# A helical minibinder against a Bacillaceae group-specific protein

The starting design is a 90-residue minibinder that lays its third helix across a largely helical face of the target, a group-specific protein from Bacillaceae. Nothing here has been assayed: the structures and all effects on binding are computed predictions.

Target sequence: MTENRKVELIKKISEDIIRLSVKDKPGRAMSEHEKSIELLARAMCDFSVMYLSPQTDHDEILKGTLSKVKIAFNTIEQSKKHSIVIKRV

Starting design: GEEERDLRRMLRDNERIVRFLRRALRVLRRRLRGEGDDSDDDRRAVRAFKRYVNSDGDDDELESKALVLIDMHRDHVRYARRELRRLRRQ

Backbone model:
């Protein structure tokens, strides 16, 4: 019974992270890190929903979840390559 | 005051991103159905999308990634529209 309450809290916090990401006003394009943070928070919401609702079509949700995590990973990996290789002149 | 200008910029930027993503999605879905050959513009749209997501996955993976990003940016559009509607009611 504490497991479901913990997952409900994880879902709420993840939703709050999404809300903060949307409200962020950079005046310019979303940064790579901001994009990754939002996608990972959306993936966390997906897992929370699947955990709380075992009768949901998990395969379809997981296809989208996997894509969110892959985009976030690729974005962070590419950012690290540029950060490591390129120094200021 | 300046909140409205920021929200209008957010709306326009995210609508532009959605149009960009939908162009790539349309090409990917056509490829997955086995219909026709790509034009040069179609190839450029998919190439630009691959750079946007930092991925060279197959068309099925790229379609899923386009759909995820469209959903996210459409949420941003909906948020901006809702907030602009709220400001007009003041």
């Amino acid at each position: 019974m504490t497991e479901n309450r913990k997952v409900e809290l994880i879902k709420k916090i993840s939703e709050d992270i999404i809300r903060l990401s949307v409200k962020d006003k950079p005046g310019r394009a979303m940064s790579e890190h901001e994009k990754s943070i939002e996608l990972l928070a959306r993936a966390m919401c997906d897992f929370s929903v699947m955990y709380l609702s075992p009768q949901t079509d998990h395969d379809e949700i997981l296809k989208g979840t996997l894509s969110k995590v892959k985009i976030a990973f690729n974005t962070i990996e590419q950012s690290k390559k540029h950060s490591i290789v390129i120094k200021r002149v | 005051g300046e909140e409205e200008r920021d929200l209008r910029r957010m709306l326009r930027d995210n609508e532009r991103i959605v149009r960009f993503l939908r162009r790539a999605l349309r090409v990917l879905r056509r490829r997955l159905r086995g219909e026709g050959d790509d034009s040069d513009d179609d190839r450029r749209a998919v190439r630009a999308f691959k750079r946007y997501v930092n991925s060279d996955g197959d068309d099925d993976e790229l379609e899923s990634k386009a759909l995820v990003l469209i959903d996210m940016h459409r949420d941003h559009v909906r948020y901006a529209r809702r907030e602009l509607r709220r400001l007009r009611r003041q």

In the middle of helix 3, the binder's Val68, Leu69 and Met72 cover a patch around target Leu39, Gly64 and Ile71. To either side, its Asp60, Glu61 and Asp75 pair with target Lys63, Lys70 and Arg42, respectively. Helix 1 reaches a target loop at Gly27. Below, target residues are always labelled as such; the rest are the binder's.

## Helix 1 and the target loop

The first mutant combines Met10→Lys and Arg74→Met, and predicted affinity improves. On helix 1, Met10 only grazes target Val22, whereas lysine donates a hydrogen bond to that residue's backbone and rests against target Pro26. Position 74, on helix 3, makes no lasting contact either way, so the lysine is the likelier contributor, though it is not isolated. Both mutations are carried forward in the working design.

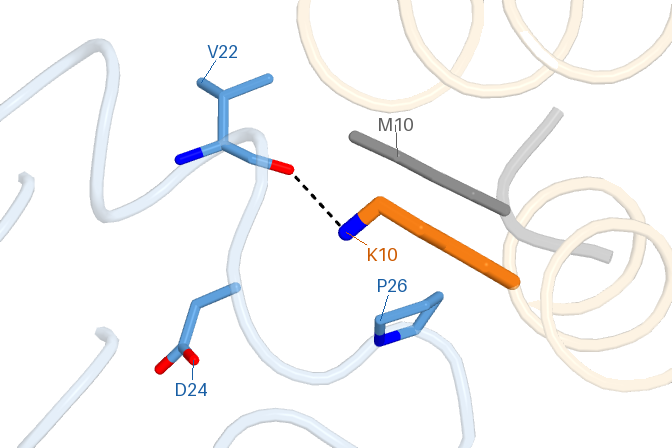
Met10→Lys near target Val22, Asp24 and Pro26, with the old side chain gray, the new one orange and target residues blue. Dashes in these pictures mark polar contacts in a single prediction; the text counts only contacts that most of the models share.

After Asp6→Tyr and Lys10→Tyr, the binder is predicted to hold on far more loosely than the working design. Tyr6 keeps the aspartate's contact with target Pro26 but not with target Gly27. Tyr10 leans on target Val22 without the backbone hydrogen bond, suggesting that aromatic bulk is no substitute for it.

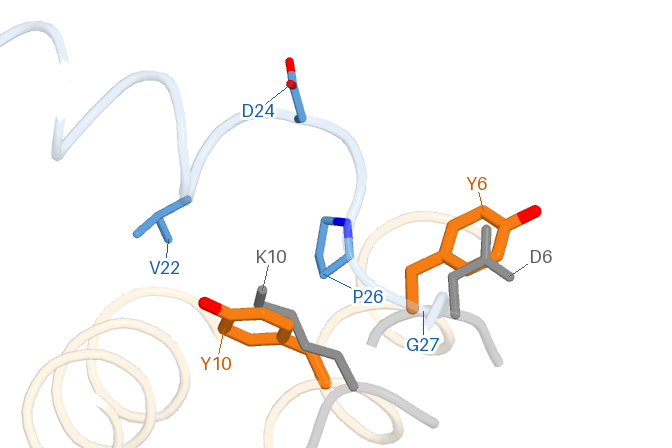
Asp6→Tyr and Lys10→Tyr beside target Val22, Asp24, Pro26 and Gly27.

## The middle of helix 3 and its flanks

Introduced together, Lys65→Arg and Met72→Phe compromise the computed affinity. Arg65 leaves target Ser67 and brings its charge close to target Lys70, while Phe72 trades the methionine's contact with target Arg42 for target Met30. Either repulsion or the rigid ring could be responsible.

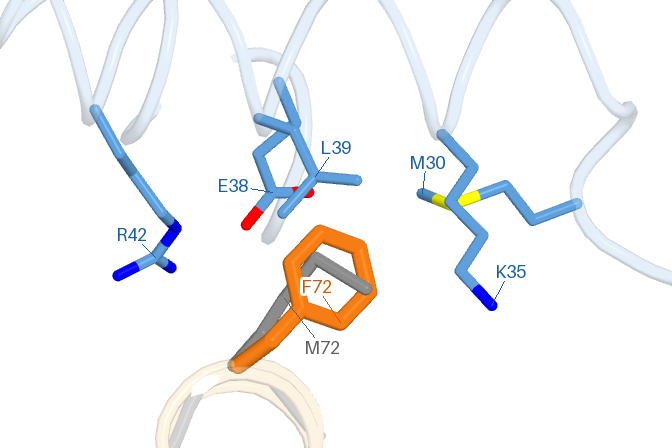
Met72→Phe among target Met30, Lys35, Glu38, Leu39 and Arg42.

Relative to the working design, Lys65→Arg with Asp71→Ser makes a poorer predicted binder. Arginine again gives up target Ser67 while staying against target Lys70 and Ile71. Serine forfeits Asp71's salt bridge to target Arg42, plausibly a real cost on so basic a surface.

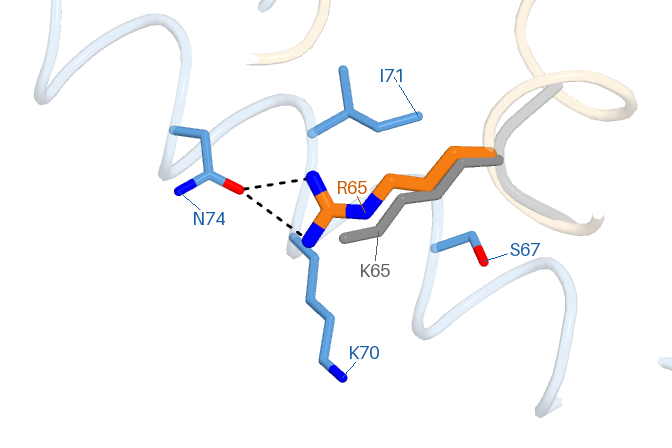
Lys65→Arg beside target Ser67, Lys70, Ile71 and Asn74.

Modelled affinity after Lys10→Ile and Leu69→Ala is greatly reduced. Ile10 touches target Lys25, but its side chain cannot hydrogen-bond to the loop. Ala69 falls short of target Ile71, which the leucine covers. The binder also shifts on the target, perhaps because two separate supports go at once.

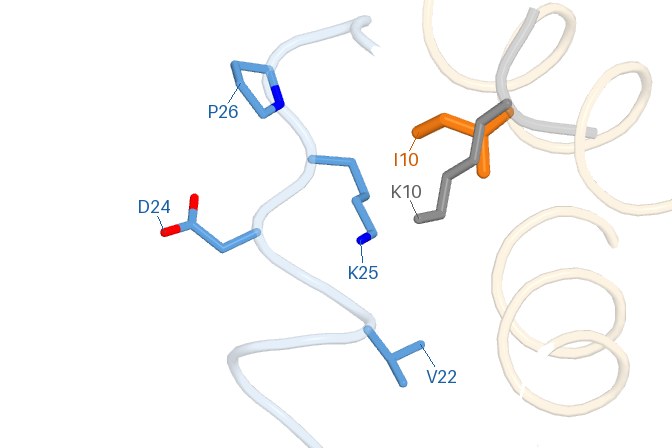
Lys10→Ile near target Val22, Asp24, Lys25 and Pro26.

With Lys10→Glu and Glu61→Gln, the binder is expected to grip less tightly than the working design. Glu10 exchanges the backbone hydrogen bond for a salt bridge to target Lys25. Near the start of helix 3, neutral Gln61 loses the bridge to target Lys70. The new pair apparently does not repay those losses.

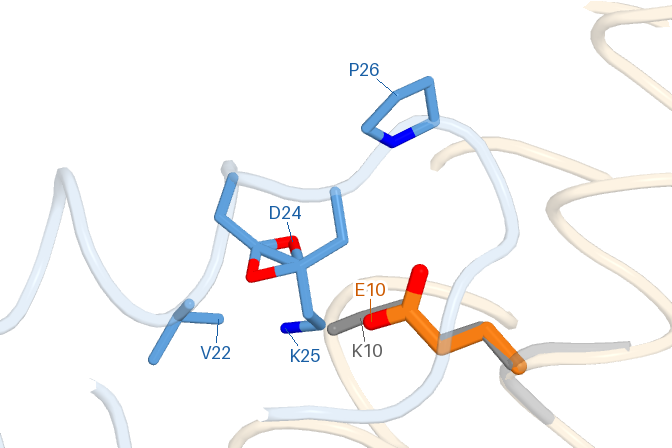
Lys10→Glu near target Val22, Asp24, Lys25 and Pro26.

Lys10→Leu and His76→Tyr give a severely compromised predicted affinity. In the working design, His76 sits against target Val22 and Met30 and hydrogen-bonds to target Glu38, while Lys10 holds the nearby backbone. The mutant cannot be placed reliably on the target, so there are no new contacts to interpret.

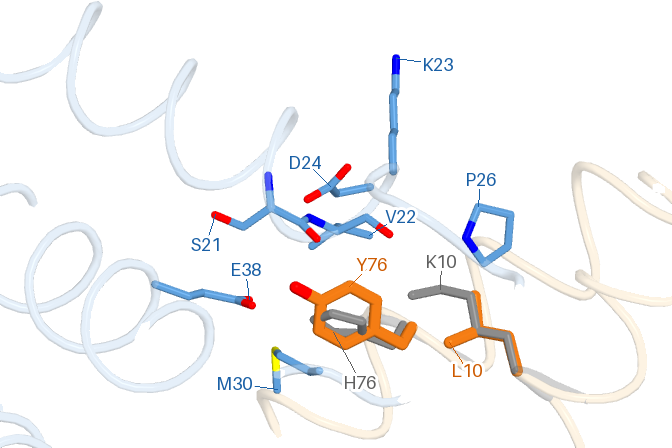
His76→Tyr and Lys10→Leu, overlaid on the working design's pose, near target Val22, Pro26, Met30 and Glu38.

## Helix 3 and the target's basic side chains

Asp60→Glu with Lys65→Met makes a better predicted binder than the working design. Glu60 keeps the salt bridge to target Lys63 on a longer side chain. Met65 lies against target Lys70 and Ile71, as the lysine does, but without a positive charge. The contacts change little; relief of repulsion is a reasonable inference and fits both arginine mutants, though the longer acid may also help. Both mutations join the working design.

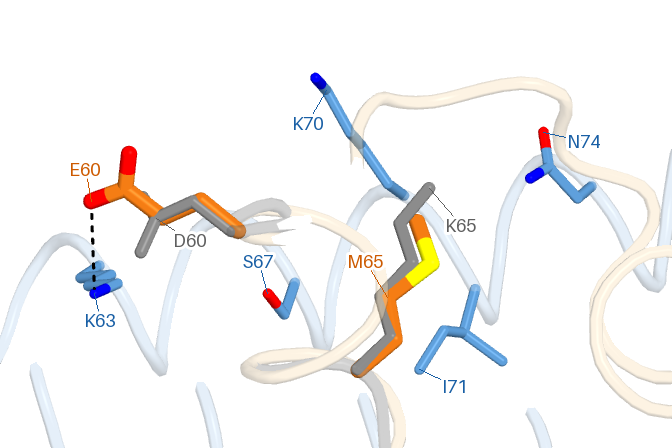
Lys65→Met and Asp60→Glu beside target Lys63, Ser67, Lys70 and Ile71.

Computed affinity falls after Glu3→Asp and Val68→Asp. On helix 1, the shorter Asp3 loses a salt bridge to target Lys25. Asp68 gains one to target Lys68 and stays over target Gly64, but lacks valine's contact with target Ser67. Stripping water from a carboxylate in this close-packed spot may cost more than the bridge returns.

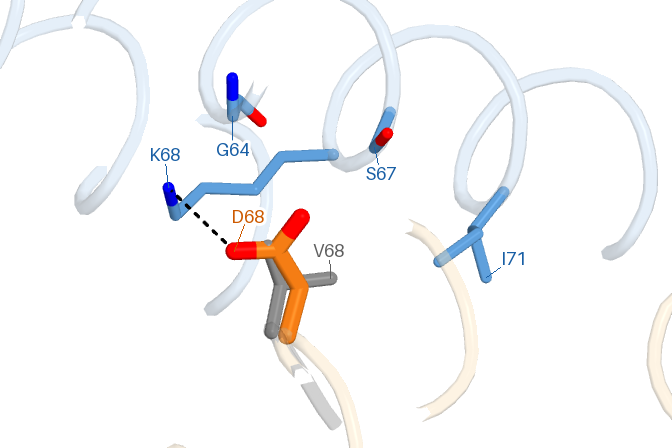
Val68→Asp among target Gly64, Ser67, Lys68 and Ile71.

After Lys10→Tyr and Ser64→Asp, the modelled hold is much looser than the working design's. Lys10 by now hydrogen-bonds to the backbone of target Val22 and Asp24, whereas tyrosine merely rests on target Pro26. Asp64 loses serine's hydrogen bonds to target Ser67 and the target Lys63 backbone, as one would expect when a carboxylate replaces a donor. Glu60's salt bridge goes too.

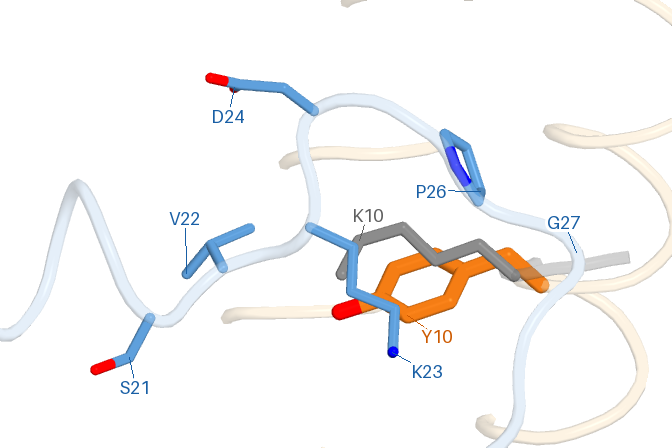
Lys10→Tyr beside target Val22, Asp24, Pro26 and Gly27.

Introducing Glu61→Lys and Tyr79→Phe weakens predicted affinity. Lys61 turns the salt bridge with target Lys70 into a meeting of like charges. Farther along helix 3, Phe79 retains tyrosine's packing against target Val22 and Lys23, so suspicion falls mainly on the charge reversal.

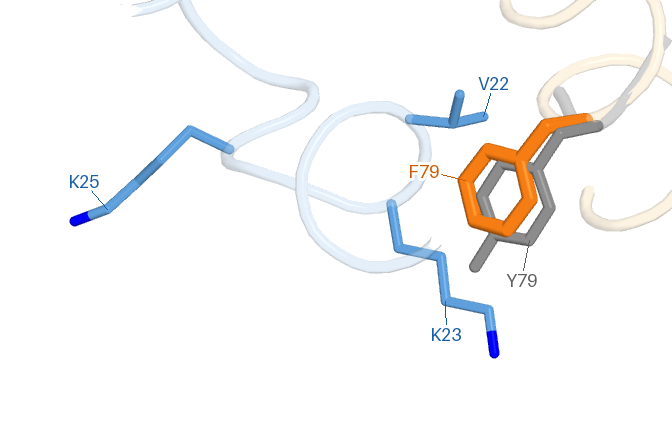
Tyr79→Phe beside target Val22, Lys23 and Lys25.

Compared with the working design, Asp6→Ile plus Leu69→Phe yields a poorer binder in the prediction. Both keep their contacts and add another, Ile6 with target Lys25 and Phe69 with target Leu39. However, the backbone hydrogen bond from Val53 to target Asn74 disappears. The extra bulk may disturb the seating, but the local contacts do not explain the result.

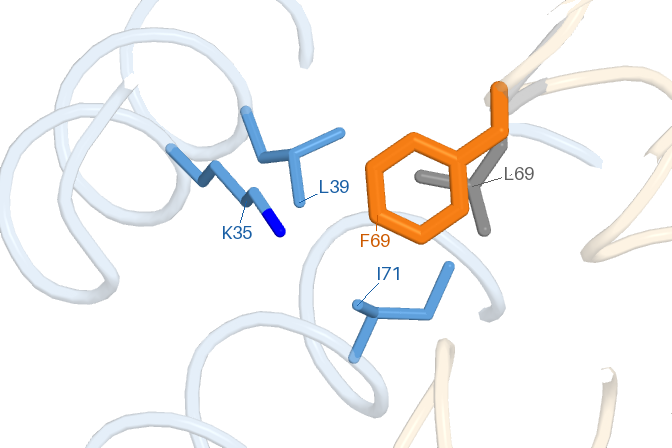
Leu69→Phe among target Lys35, Leu39 and Ile71.

Predicted affinity after Tyr52→Phe and Asp75→Phe drops sharply. On helix 2, Phe52 lacks the hydroxyl that hydrogen-bonds to target Lys35. Phe75 packs against target Ile18, Val22 and Arg42 but gives up the aspartate's salt bridge to that arginine. Added nonpolar contact seems a poor exchange for these polar links.

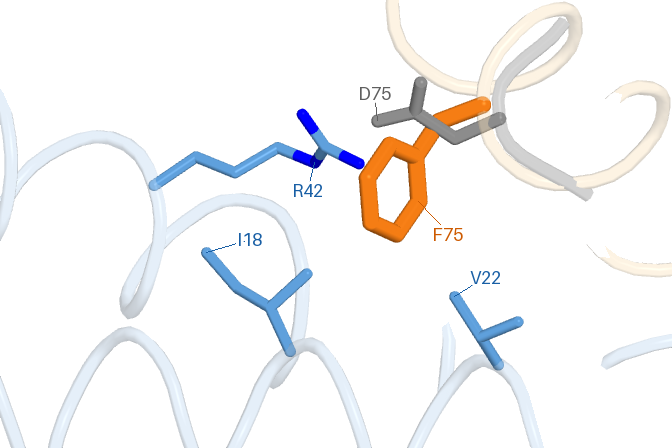
Asp75→Phe among target Ile18, Val22 and Arg42.

With Glu60→Lys and Glu61→Tyr, the binder is expected to hold on far more weakly than the working design. The salt bridges to target Lys63 and Lys70 both vanish. Lys60 finds no stable partner, and Tyr61 only brushes target Leu66 and Ser67. This end of the helix appears to depend on complementary charge.

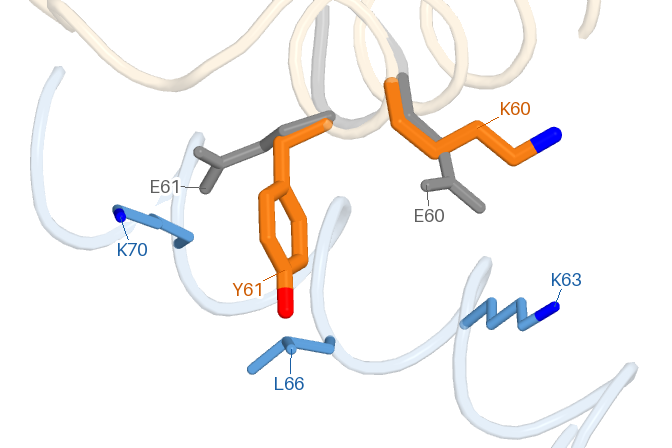
Glu61→Tyr and Glu60→Lys near target Lys63, Leu66 and Lys70.

## Around the rim

Together, Lys10→Leu and His76→Lys leave computed affinity badly compromised. Lys76 stays against target Val22 and replaces histidine's hydrogen bond to target Glu38 with a salt bridge. Leu10, however, loses the backbone bonds and makes no persistent contact. That loss could account for the result, although lysine may also fit position 76 less well than a ring.

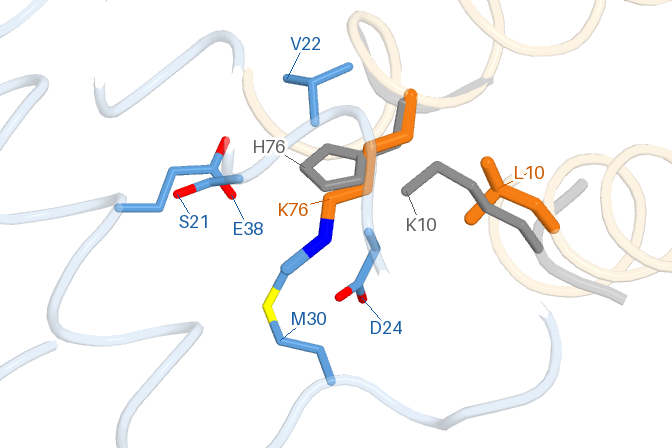
His76→Lys and Lys10→Leu near target Val22, Asp24, Met30 and Glu38.

Leu7→Phe with Glu61→Asp gives a binder predicted to be roughly equivalent to the working design. Position 7 moves its packing from target Lys25 to target Pro26, and Asp61 preserves the bridge to target Lys70. Charge seems to matter more than length at 61. Neither mutation is kept.

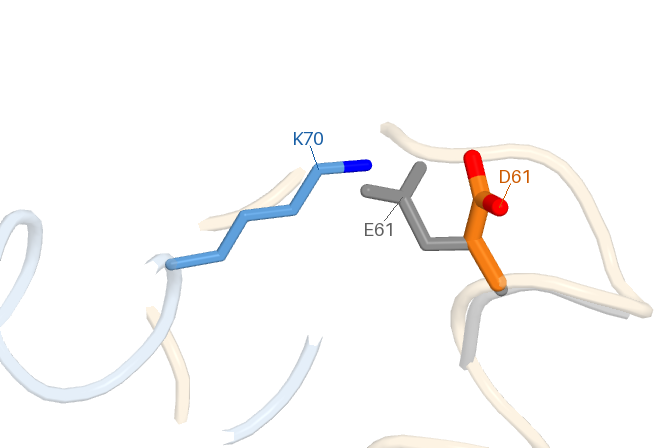
Glu61→Asp beside target Lys70.

Modelled affinity after Glu61→Ala and Tyr79→Phe is reduced. Phe79 again packs as tyrosine does, while Ala61 loses target Lys70 and scarcely reaches target Ser67. Simply removing the acid may therefore be costly, though a role for the tyrosine hydroxyl cannot be excluded.

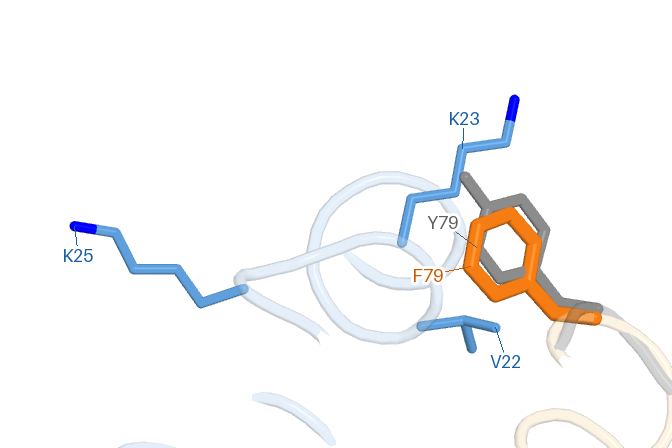
Tyr79→Phe with target Val22, Lys23 and Lys25.

After Glu3→Thr and Leu7→Ile, the predicted hold is about as tight as that of the working design, which stays unchanged. Thr3 loses the salt bridge to target Lys25, and Ile7 leaves that same residue to skim target Pro26. These contacts look dispensable, which points to position 68 in the earlier mutant carrying Asp3 and Asp68.

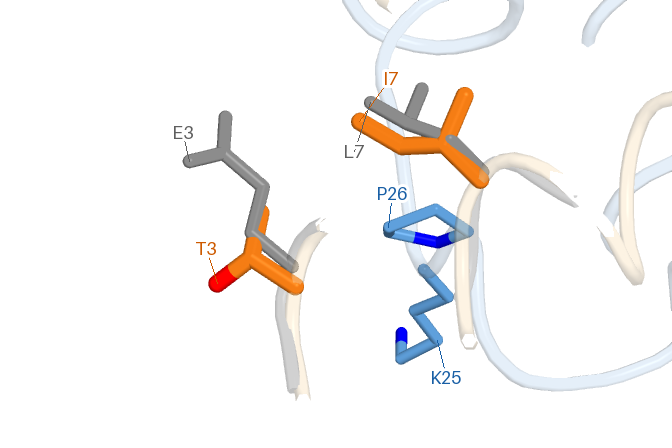
Leu7→Ile and Glu3→Thr near target Lys25 and Pro26.

Introduced into the binder, Arg9→Thr and Asn54→Gly improve predicted affinity. Position 9 only grazes target Gly27 and Arg28 before and after. In the loop following helix 2, Gly54 keeps the backbone hydrogen bond to target Asn74, and the nearby Arg51 backbone gains one to target Gln78. Glycine may let the loop settle better, or losing arginine may ease repulsion from the basic target; the two are not separated. Both mutations are kept.

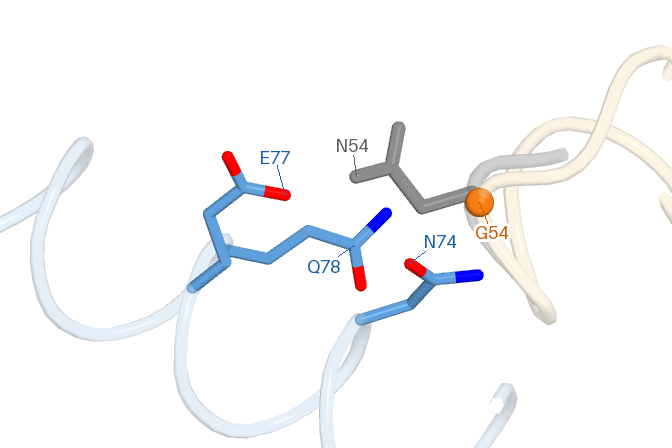
Asn54→Gly beside target Asn74, Glu77 and Gln78.

## The whole interface

This last mutant is the best design overall, with a confidently modelled interface and far better predicted binding than the start. It carries Arg9→Thr, Met10→Lys, Asn54→Gly, Asp60→Glu, Lys65→Met and Arg74→Met.

Final design: GEEERDLRTKLRDNERIVRFLRRALRVLRRRLRGEGDDSDDDRRAVRAFKRYVGSDGDDEELESMALVLIDMHMDHVRYARRELRRLRRQ

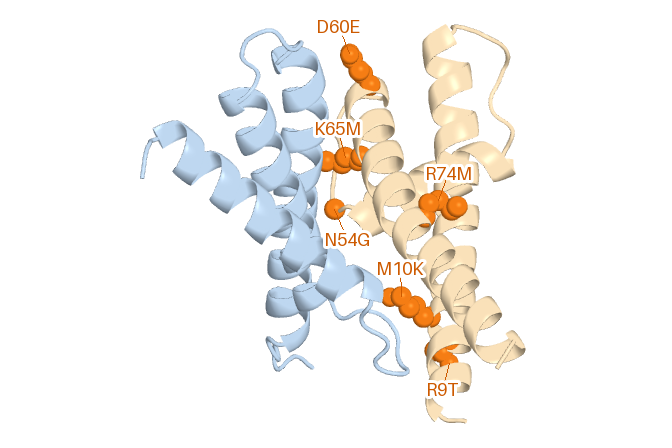
The final complex, with the target pale blue, the binder pale orange and side chains that differ from the start as orange spheres.

Because the mutations come in pairs, preferences at single positions remain inferences. The predictions favor a helix 3 whose acids meet the target's basic residues: Glu60 for target Lys63, either acid at 61 for target Lys70, and aspartates at 71 and 75 for target Arg42. Along its centre they favor uncharged side chains of moderate size, namely Met65, Val68, Leu69 and Met72, with Tyr79 packing farther along.

Around that core, they favor hydrogen bonds from Lys10 to the backbone of target Val22 and Asp24, Ser64 to target Ser67, His76 to target Glu38 and Tyr52 to target Lys35. Glycine suits position 54, where the backbone does the binding, and positions 3 and 7 tolerate change.

The predictions argue against positive charge at 60, 61 or 65, an acid at 64 or 68, a shortened side chain at 69, and phenylalanine at 69, 72 or 75. Most consistently, they disfavor mutants that give up Lys10 or the acid at 61, even when a new contact appears in exchange.